The target was the divalent-cation tolerance protein CutA from Myxococcia.

Target sequence: MSHRVVLCTCPPDVAEGIARQVVEGRIAACVNIVPAVQSVYRWEGKMCADAESLLIIKTTSSRVSELTERLLEIHPYDVPEVIALPIESDVGNARYLQWLTAESEG

Starting nanobody (the binder), numbered sequentially along the chain: QVQLVESGGGLVQAGGSLRLSCAASGSISSSFTLGWYRQAPGKQREVVATSNSKGFPNYADSVKGRFTISRDNDKNTVDLQMNNLKPEDTADYYCRAYLYRFKSLEDDYWGQGTQVTVSS

Folding the sequences together gives this model.
């Protein structure tokens, strides 16, 4: 079973709501909310800087597509940041990863 | 220039219901997220419910199952049906309409608020 970290940024006032929806739906096992990050980027030819929250979402590889679709459905941005990173399979706390799998199965 | 006007607030007994309504004037499109926020005395303003541009509702955990947000893009209104009200729902309730492009908040409008008081 492969595991993934999905990173998603959002306005701070909706971060908790988004996190709860994906955990309650069992599309993800856990979401860490970093309440305040500064996002620096270029958009439409301008340098931008905004305060956001960062969601660190843990799930299995098989749930990433459904998670992405749900995030796109509920997110207030028209082009939300949703990116996935692999979790190395042979390292870490095996009991935690087993729990992660169990809580990401609908 | 967009103006948001709330109505429907008042005094209600615990367990009762109220319906808040927010009417928008000016140019506001279906691309806006519409929502209700509240601020109790001495507390920070918090989100209660939003309806995004796709019509998907999102609720604060404390009101889920009791409150229902609905929007009517033809009338430029967003309503909040509040059922099974509790004293802790006492607050000023504010309507908000906002539009993000990418991560940038390009438009952000707030109403003046309507008071809801829930007595025991």

All structures and binding effects reported here were model predictions, not experimental findings.

## Trial 1

N52D+Y100T+R101L seemed to hurt predicted binding badly against the starting design, which remained the baseline (the best design so far). Binder N52 in CDR2 had hydrogen-bonded to the backbone of target E73. In CDR3, Y100 had rested against target P11 and Y77, while R101 only grazed the target. The variant could not be placed reliably, and no single swap could be blamed.

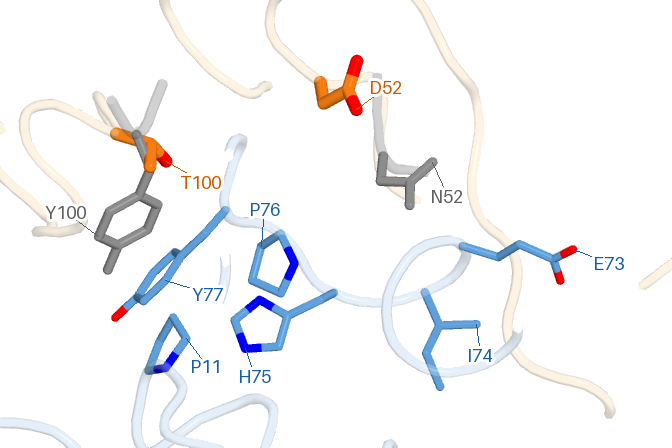
Y100T and N52D near target P11, E73 and Y77, with old side chains in gray, new ones in orange and target residues in blue. The close-ups each come from a single predicted structure, whose polar contacts are dashed; only those that persist from model to model count as bonds in the text.

## Trial 2

Y98W came out a loser for predicted binding. The CDR3 tyrosine had lain against target P76, which the tryptophan only brushed. The larger ring apparently fitted this spot less well.

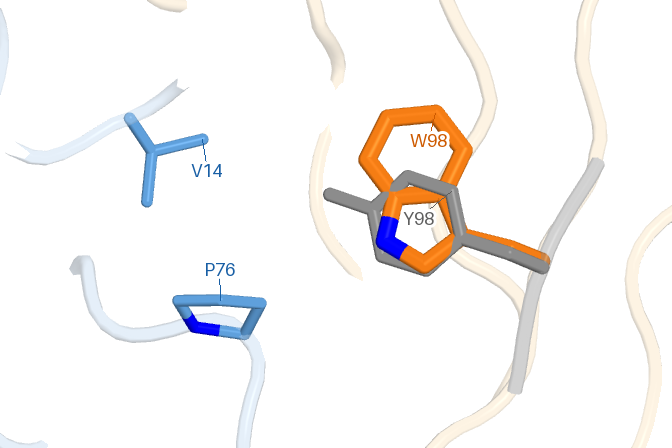
Y98W beside target V14 and P76.

## Trial 3

With F56R+F102R+S104W in the binder, predicted binding went down sharply, and no dependable pose emerged. Binder F56 had covered target E73 and I74, F102 had sat against target Y41, W43 and V79, and S104 had skimmed target Y41. Putting charges on two largely nonpolar patches was a plausible cause, though the added bulk at 104 may have contributed.

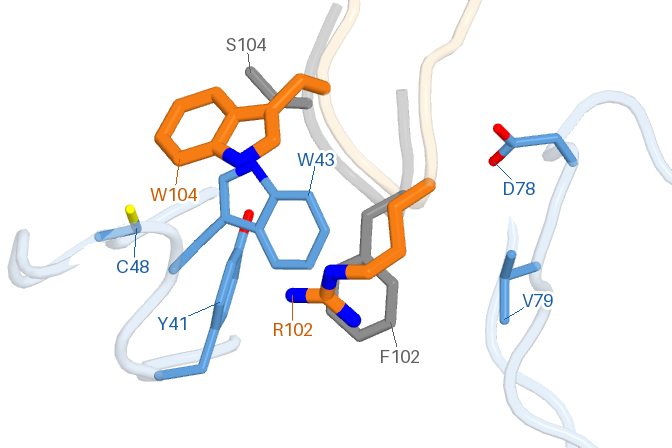
F102R and S104W near target Y41, W43 and V79.

## Trial 4

Predicted affinity following F56W+D107Y turned out higher, and this variant became the baseline. Binder W56 kept the contacts with target E73 and I74, extended to R70 and Q21, and hydrogen-bonded to Q21. Position 107 made no lasting contact before or after. The broader ring with its hydrogen-bond donor was the likelier contributor, but the swaps were not tested separately.

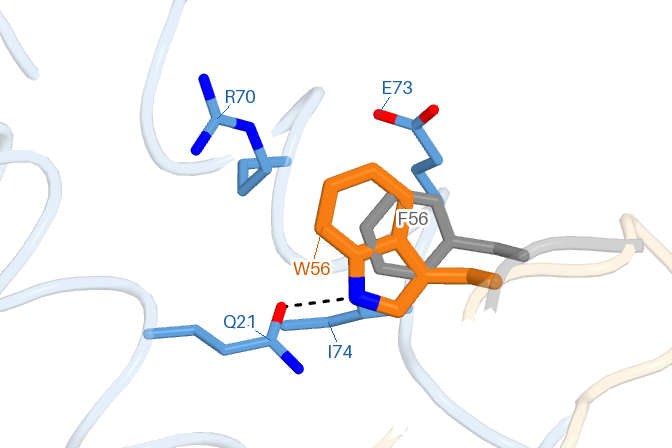
F56W among target Q21, R70, E73 and I74.

## Trial 5

The effect of K54R+R96K+Y98Q on predicted binding, judged against the baseline, was a large reduction. Binder R54 stayed against target E73 and hydrogen-bonded to the backbone of L72. In CDR3, however, K96 lost the arginine's salt bridge to target D13, and Q98 left target P76. Keeping a positive charge at 96 was apparently not enough to hold D13.

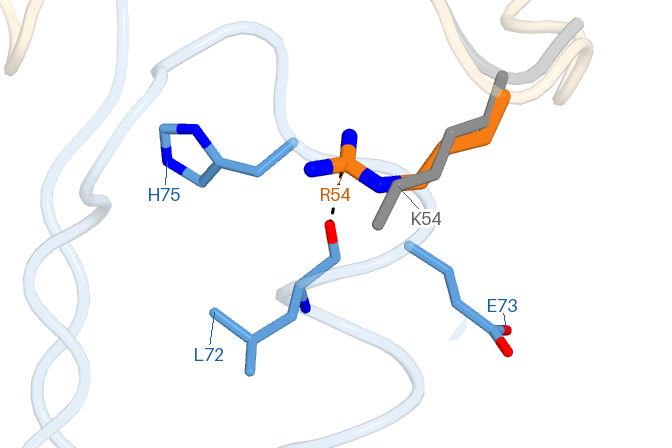
K54R beside target L72, E73 and H75.

## Trial 6

K54Y appeared to damage predicted binding severely, leaving no trustworthy pose. The CDR2 lysine had lain along target E73. A flexible, positive side chain probably suited that acidic neighbor better than a rigid, neutral ring.

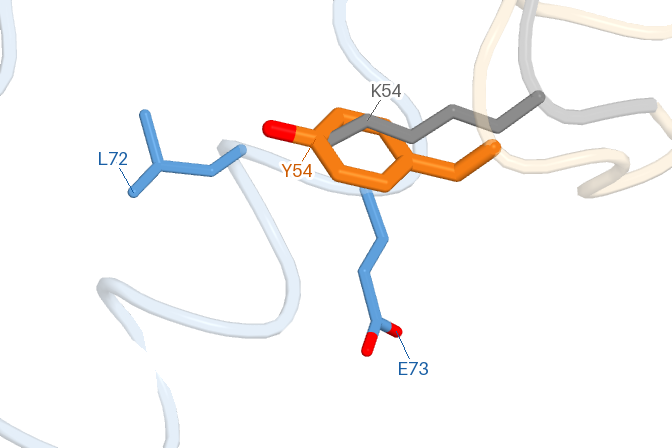
K54Y near target L72 and E73.

## Trial 7

Y100R was a clear loser, with far weaker predicted binding. The arginine still met target P11 and Y77 and even hydrogen-bonded to Y77. Elsewhere, binder E106 came near the similarly charged target E44, and binder P57 lost a backbone hydrogen bond to target Q21. These changes hardly explained so large a loss, although a ring may suit the proline and tyrosine surface better than a charge.

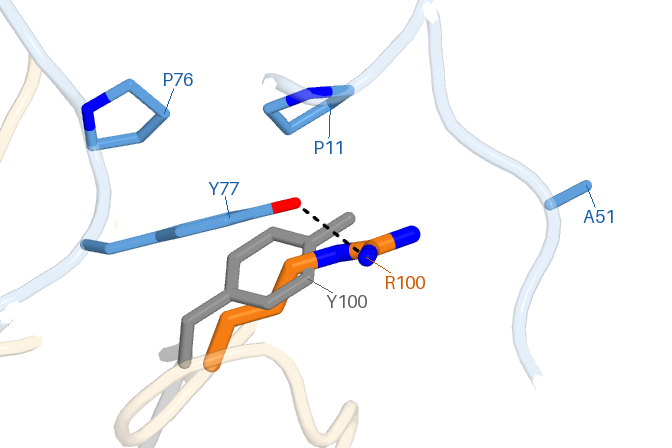
Y100R beside target P11, P76 and Y77.

## Trial 8

When S53G+W56F+P57T was made in CDR2, predicted binding went down. Binder F56 touched target G17, Q21 and I74 but gave up R70, E73 and the hydrogen bond to Q21. T57 lacked the proline's backbone hydrogen bond to target Q21, and position 53 stayed off the interface. The looser hold on Q21 may have mattered, as may altered loop flexibility.

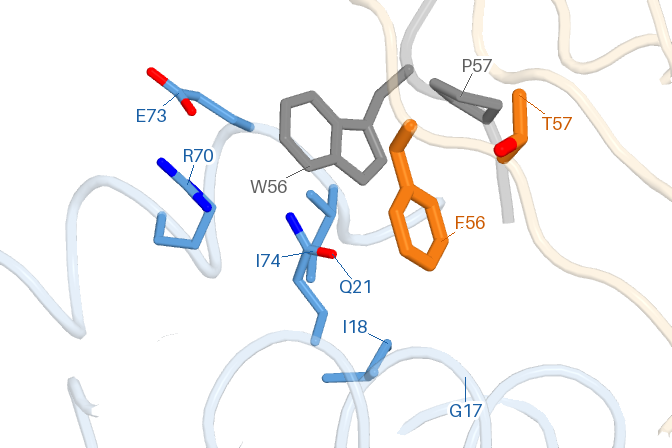
W56F and P57T near target G17, Q21 and I74.

## Trial 9

Predicted affinity after K54R+R96K+Y98D turned out far lower, and no reliable complex was obtained. As in trial 5, the swaps altered the binder residues facing target E73, D13 and P76. An aspartate at 98 may additionally have been repelled by target D13.

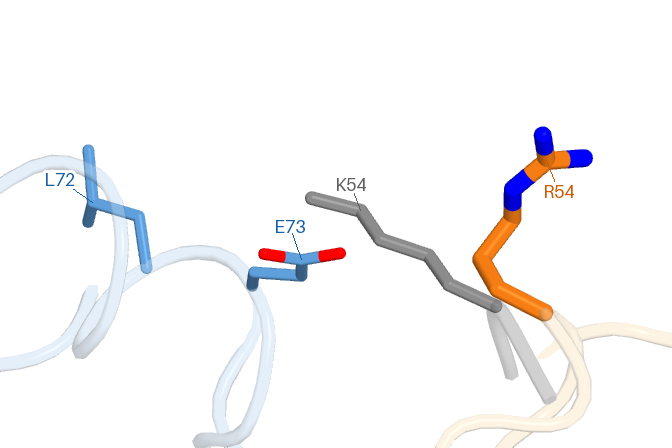
K54R near target L72 and E73, with the variant laid onto the earlier design's pose.

## Trial 10

The effect of N58L on predicted binding was an improvement, and the swap entered the baseline. The CDR2 asparagine had touched target G17, whereas leucine reached both G17 and V14. Glycine leaves an open patch on a helix, and a branched nonpolar side chain probably covered it and the nearby valine well. The gain came even though binder P57 lost its hydrogen bond to target Q21.

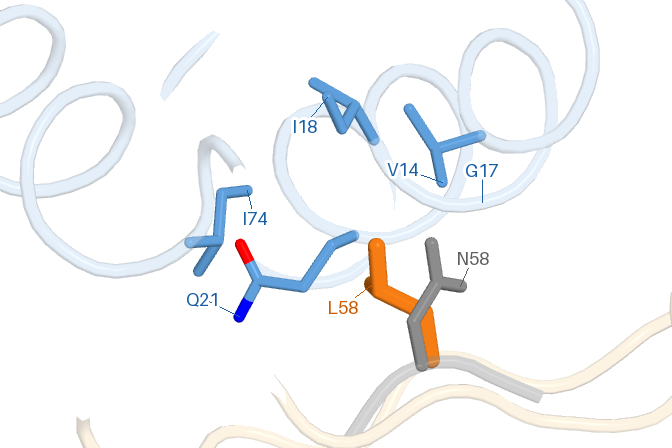
N58L beside target V14, G17 and I18.

## Trial 11

R96S+Y100K seemed to hurt predicted binding greatly, and the binder's placement became uncertain. Serine could not reproduce the salt bridge to target D13, and lysine removed the ring that had rested on target P11 and Y77. Either CDR3 swap might have been enough.

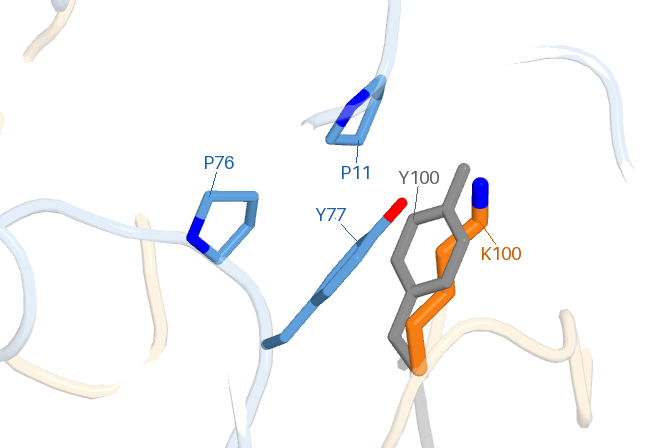
Y100K near target P11, P76 and Y77.

## Trial 12

K54N+Y100W ranked as a heavy loser for predicted binding. Binder N54 hydrogen-bonded to the backbone of target E73 instead of L72 and no longer lay along E73. W100 kept target P11 and Y77 and added P76. With those contacts intact, losing the lysine was the more obvious suspect, though a poorly fitting tryptophan could not be excluded.

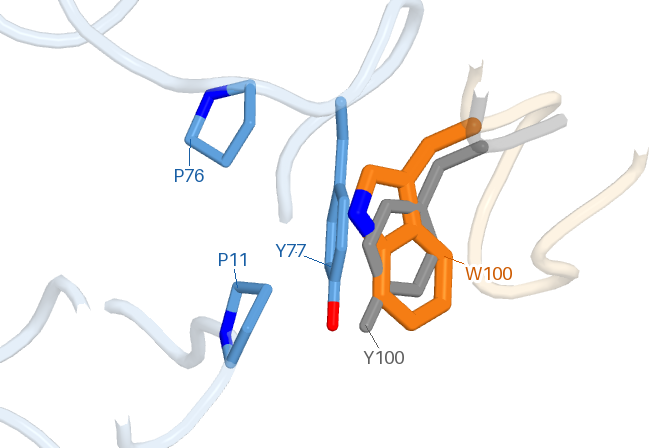
Y100W beside target P11, P76 and Y77.

## Trial 13

With W56F+R101V+F102G, predicted binding fell. Binder F56 lost target R70, and V101 only grazed target W43. G102 gave up the phenylalanine's close fit against target Y41, W43 and V79, along with its backbone hydrogen bond to D78. New hydrogen bonds, from binder K103 to target Y41 and binder S104 to target D50, may have softened the loss.

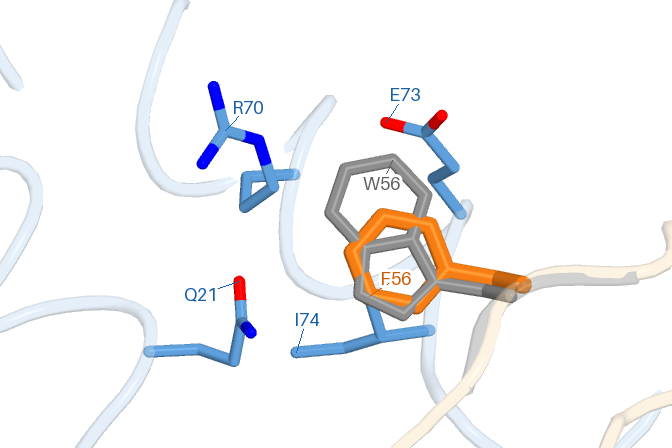
W56F among target Q21, R70, E73 and I74.

## Trial 14

Predicted affinity following R101G turned out lower. The arginine had only brushed target W43 and D78, but with glycine in its place, neighboring binder F102 lost its backbone hydrogen bond to target D78. A more flexible CDR3 may have held that neighbor less firmly.

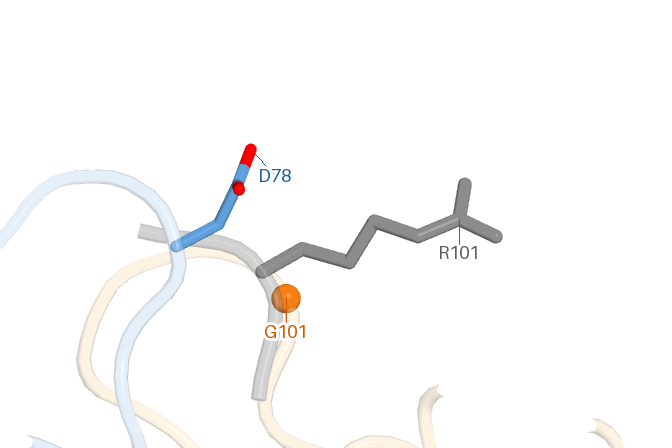
R101G near target D78.

## Trial 15

Against the baseline, the effect of T50R on predicted binding was a steep reduction. The arginine in CDR2 pressed against target V14, which threonine had only skimmed. However, framework residues Y37 and V47 lost their close fit to target D13, and binder N52 lost a hydrogen bond to the backbone of target I74. The long side chain probably crowded its neighbors out of position.

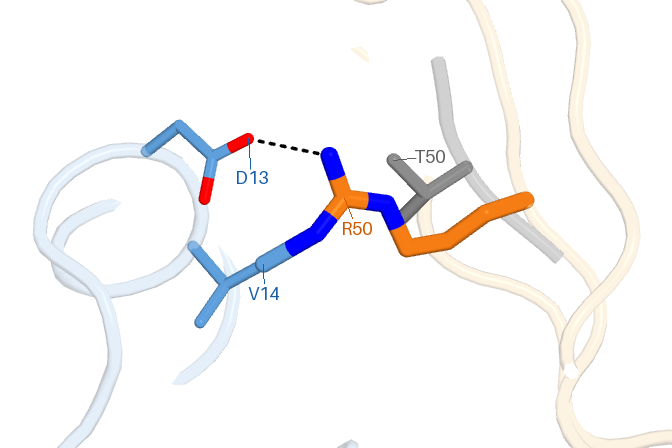
T50R beside target D13 and V14.

## Trial 16

W56Y+Y98R+S104V seemed to help predicted binding, and all three swaps joined the baseline. Binder Y56 gave up target R70, kept Q21, E73 and I74, and hydrogen-bonded to Q21. Y98 had by then only grazed target V14 and P76, whereas R98 formed a salt bridge with D13, and binder T33 and Y100 took up P76. V104 traded a hydrogen bond to target Y41 for nonpolar contact with Y41 and W43. Each change was chemically sensible, but none was isolated.

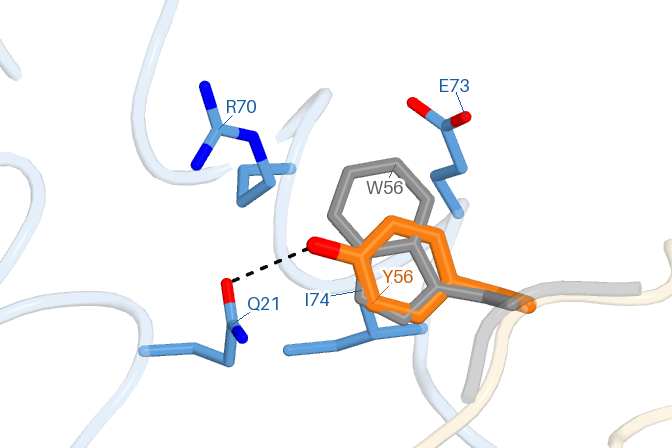
W56Y among target Q21, R70, E73 and I74.

## Trial 17

L58Y+F102L counted as a major loser for predicted binding. Binder Y58 kept target G17 but lost V14. L102 retained target W43, V79 and the backbone hydrogen bonds to D78 and V79, but lost Y41. Since even glycine at 102 had been part of a smaller loss on an earlier baseline, the bulkier ring at 58 may have carried much of the cost.

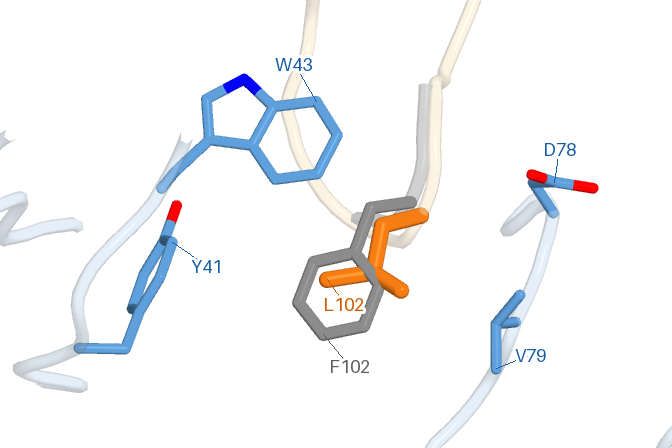
F102L beside target Y41, W43, D78 and V79.

## Trial 18

With N52T+Y56H+Y100F, predicted binding stayed about level, and the baseline was kept. Binder T52 held the backbone of target E73 and leaned on I74, but lost the hydrogen bonds to I74 and H75. H56 only grazed target Q21 and I74, while F100 kept target P76 and Y77 but not P11. New backbone hydrogen bonds, from binder G55 to target E73 and binder P57 to target Q21, may have compensated.

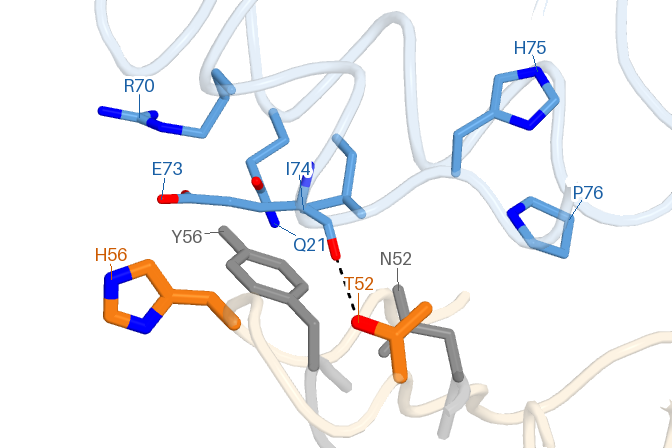
N52T and Y56H near target Q21, E73, I74 and H75.

## Final design and target preferences

The best design came from trial 16 and differed from the start by F56Y+N58L+Y98R+S104V+D107Y. Its predicted binding was far better than the start's, and its interface was modelled with confidence.

Final sequence: QVQLVESGGGLVQAGGSLRLSCAASGSISSSFTLGWYRQAPGKQREVVATSNSKGYPLYADSVKGRFTISRDNDKNTVDLQMNNLKPEDTADYYCRARLYRFKVLEYDYWGQGTQVTVSS

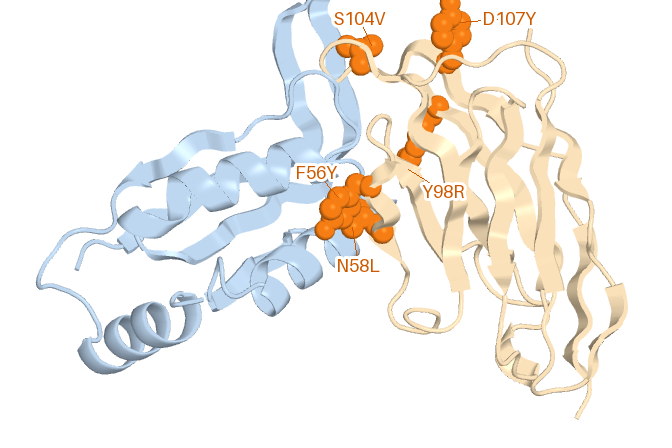
The final complex, with the target in pale blue, the binder in pale orange and side chains that differ from the start as orange spheres.

Around target D13, the predictions favored arginines at binder 96 and 98, supported by framework Y37 and V47. Along the target's helices, they favored leucine at 58 over V14 and G17, lysine at 54 beside E73, and asparagine at 52 bonding to the backbone of E73 to H75. At 56, the improved designs carried tryptophan or tyrosine, rings able to hydrogen-bond to target Q21.

In CDR3, the predictions favored tyrosine, or possibly phenylalanine, at 100 against target P76 and Y77. Phenylalanine at 102 and valine at 104 covered target Y41 and W43, while R101 and K103 paired with the target's acidic E44, D50 and E52.

The predictions disfavored arginine at binder 50 or 100, tyrosine at 54, tryptophan at 98 and glycine at 101, each tested alone. Replacing binder R96 or F102 always accompanied a predicted loss, though only in combination with other swaps.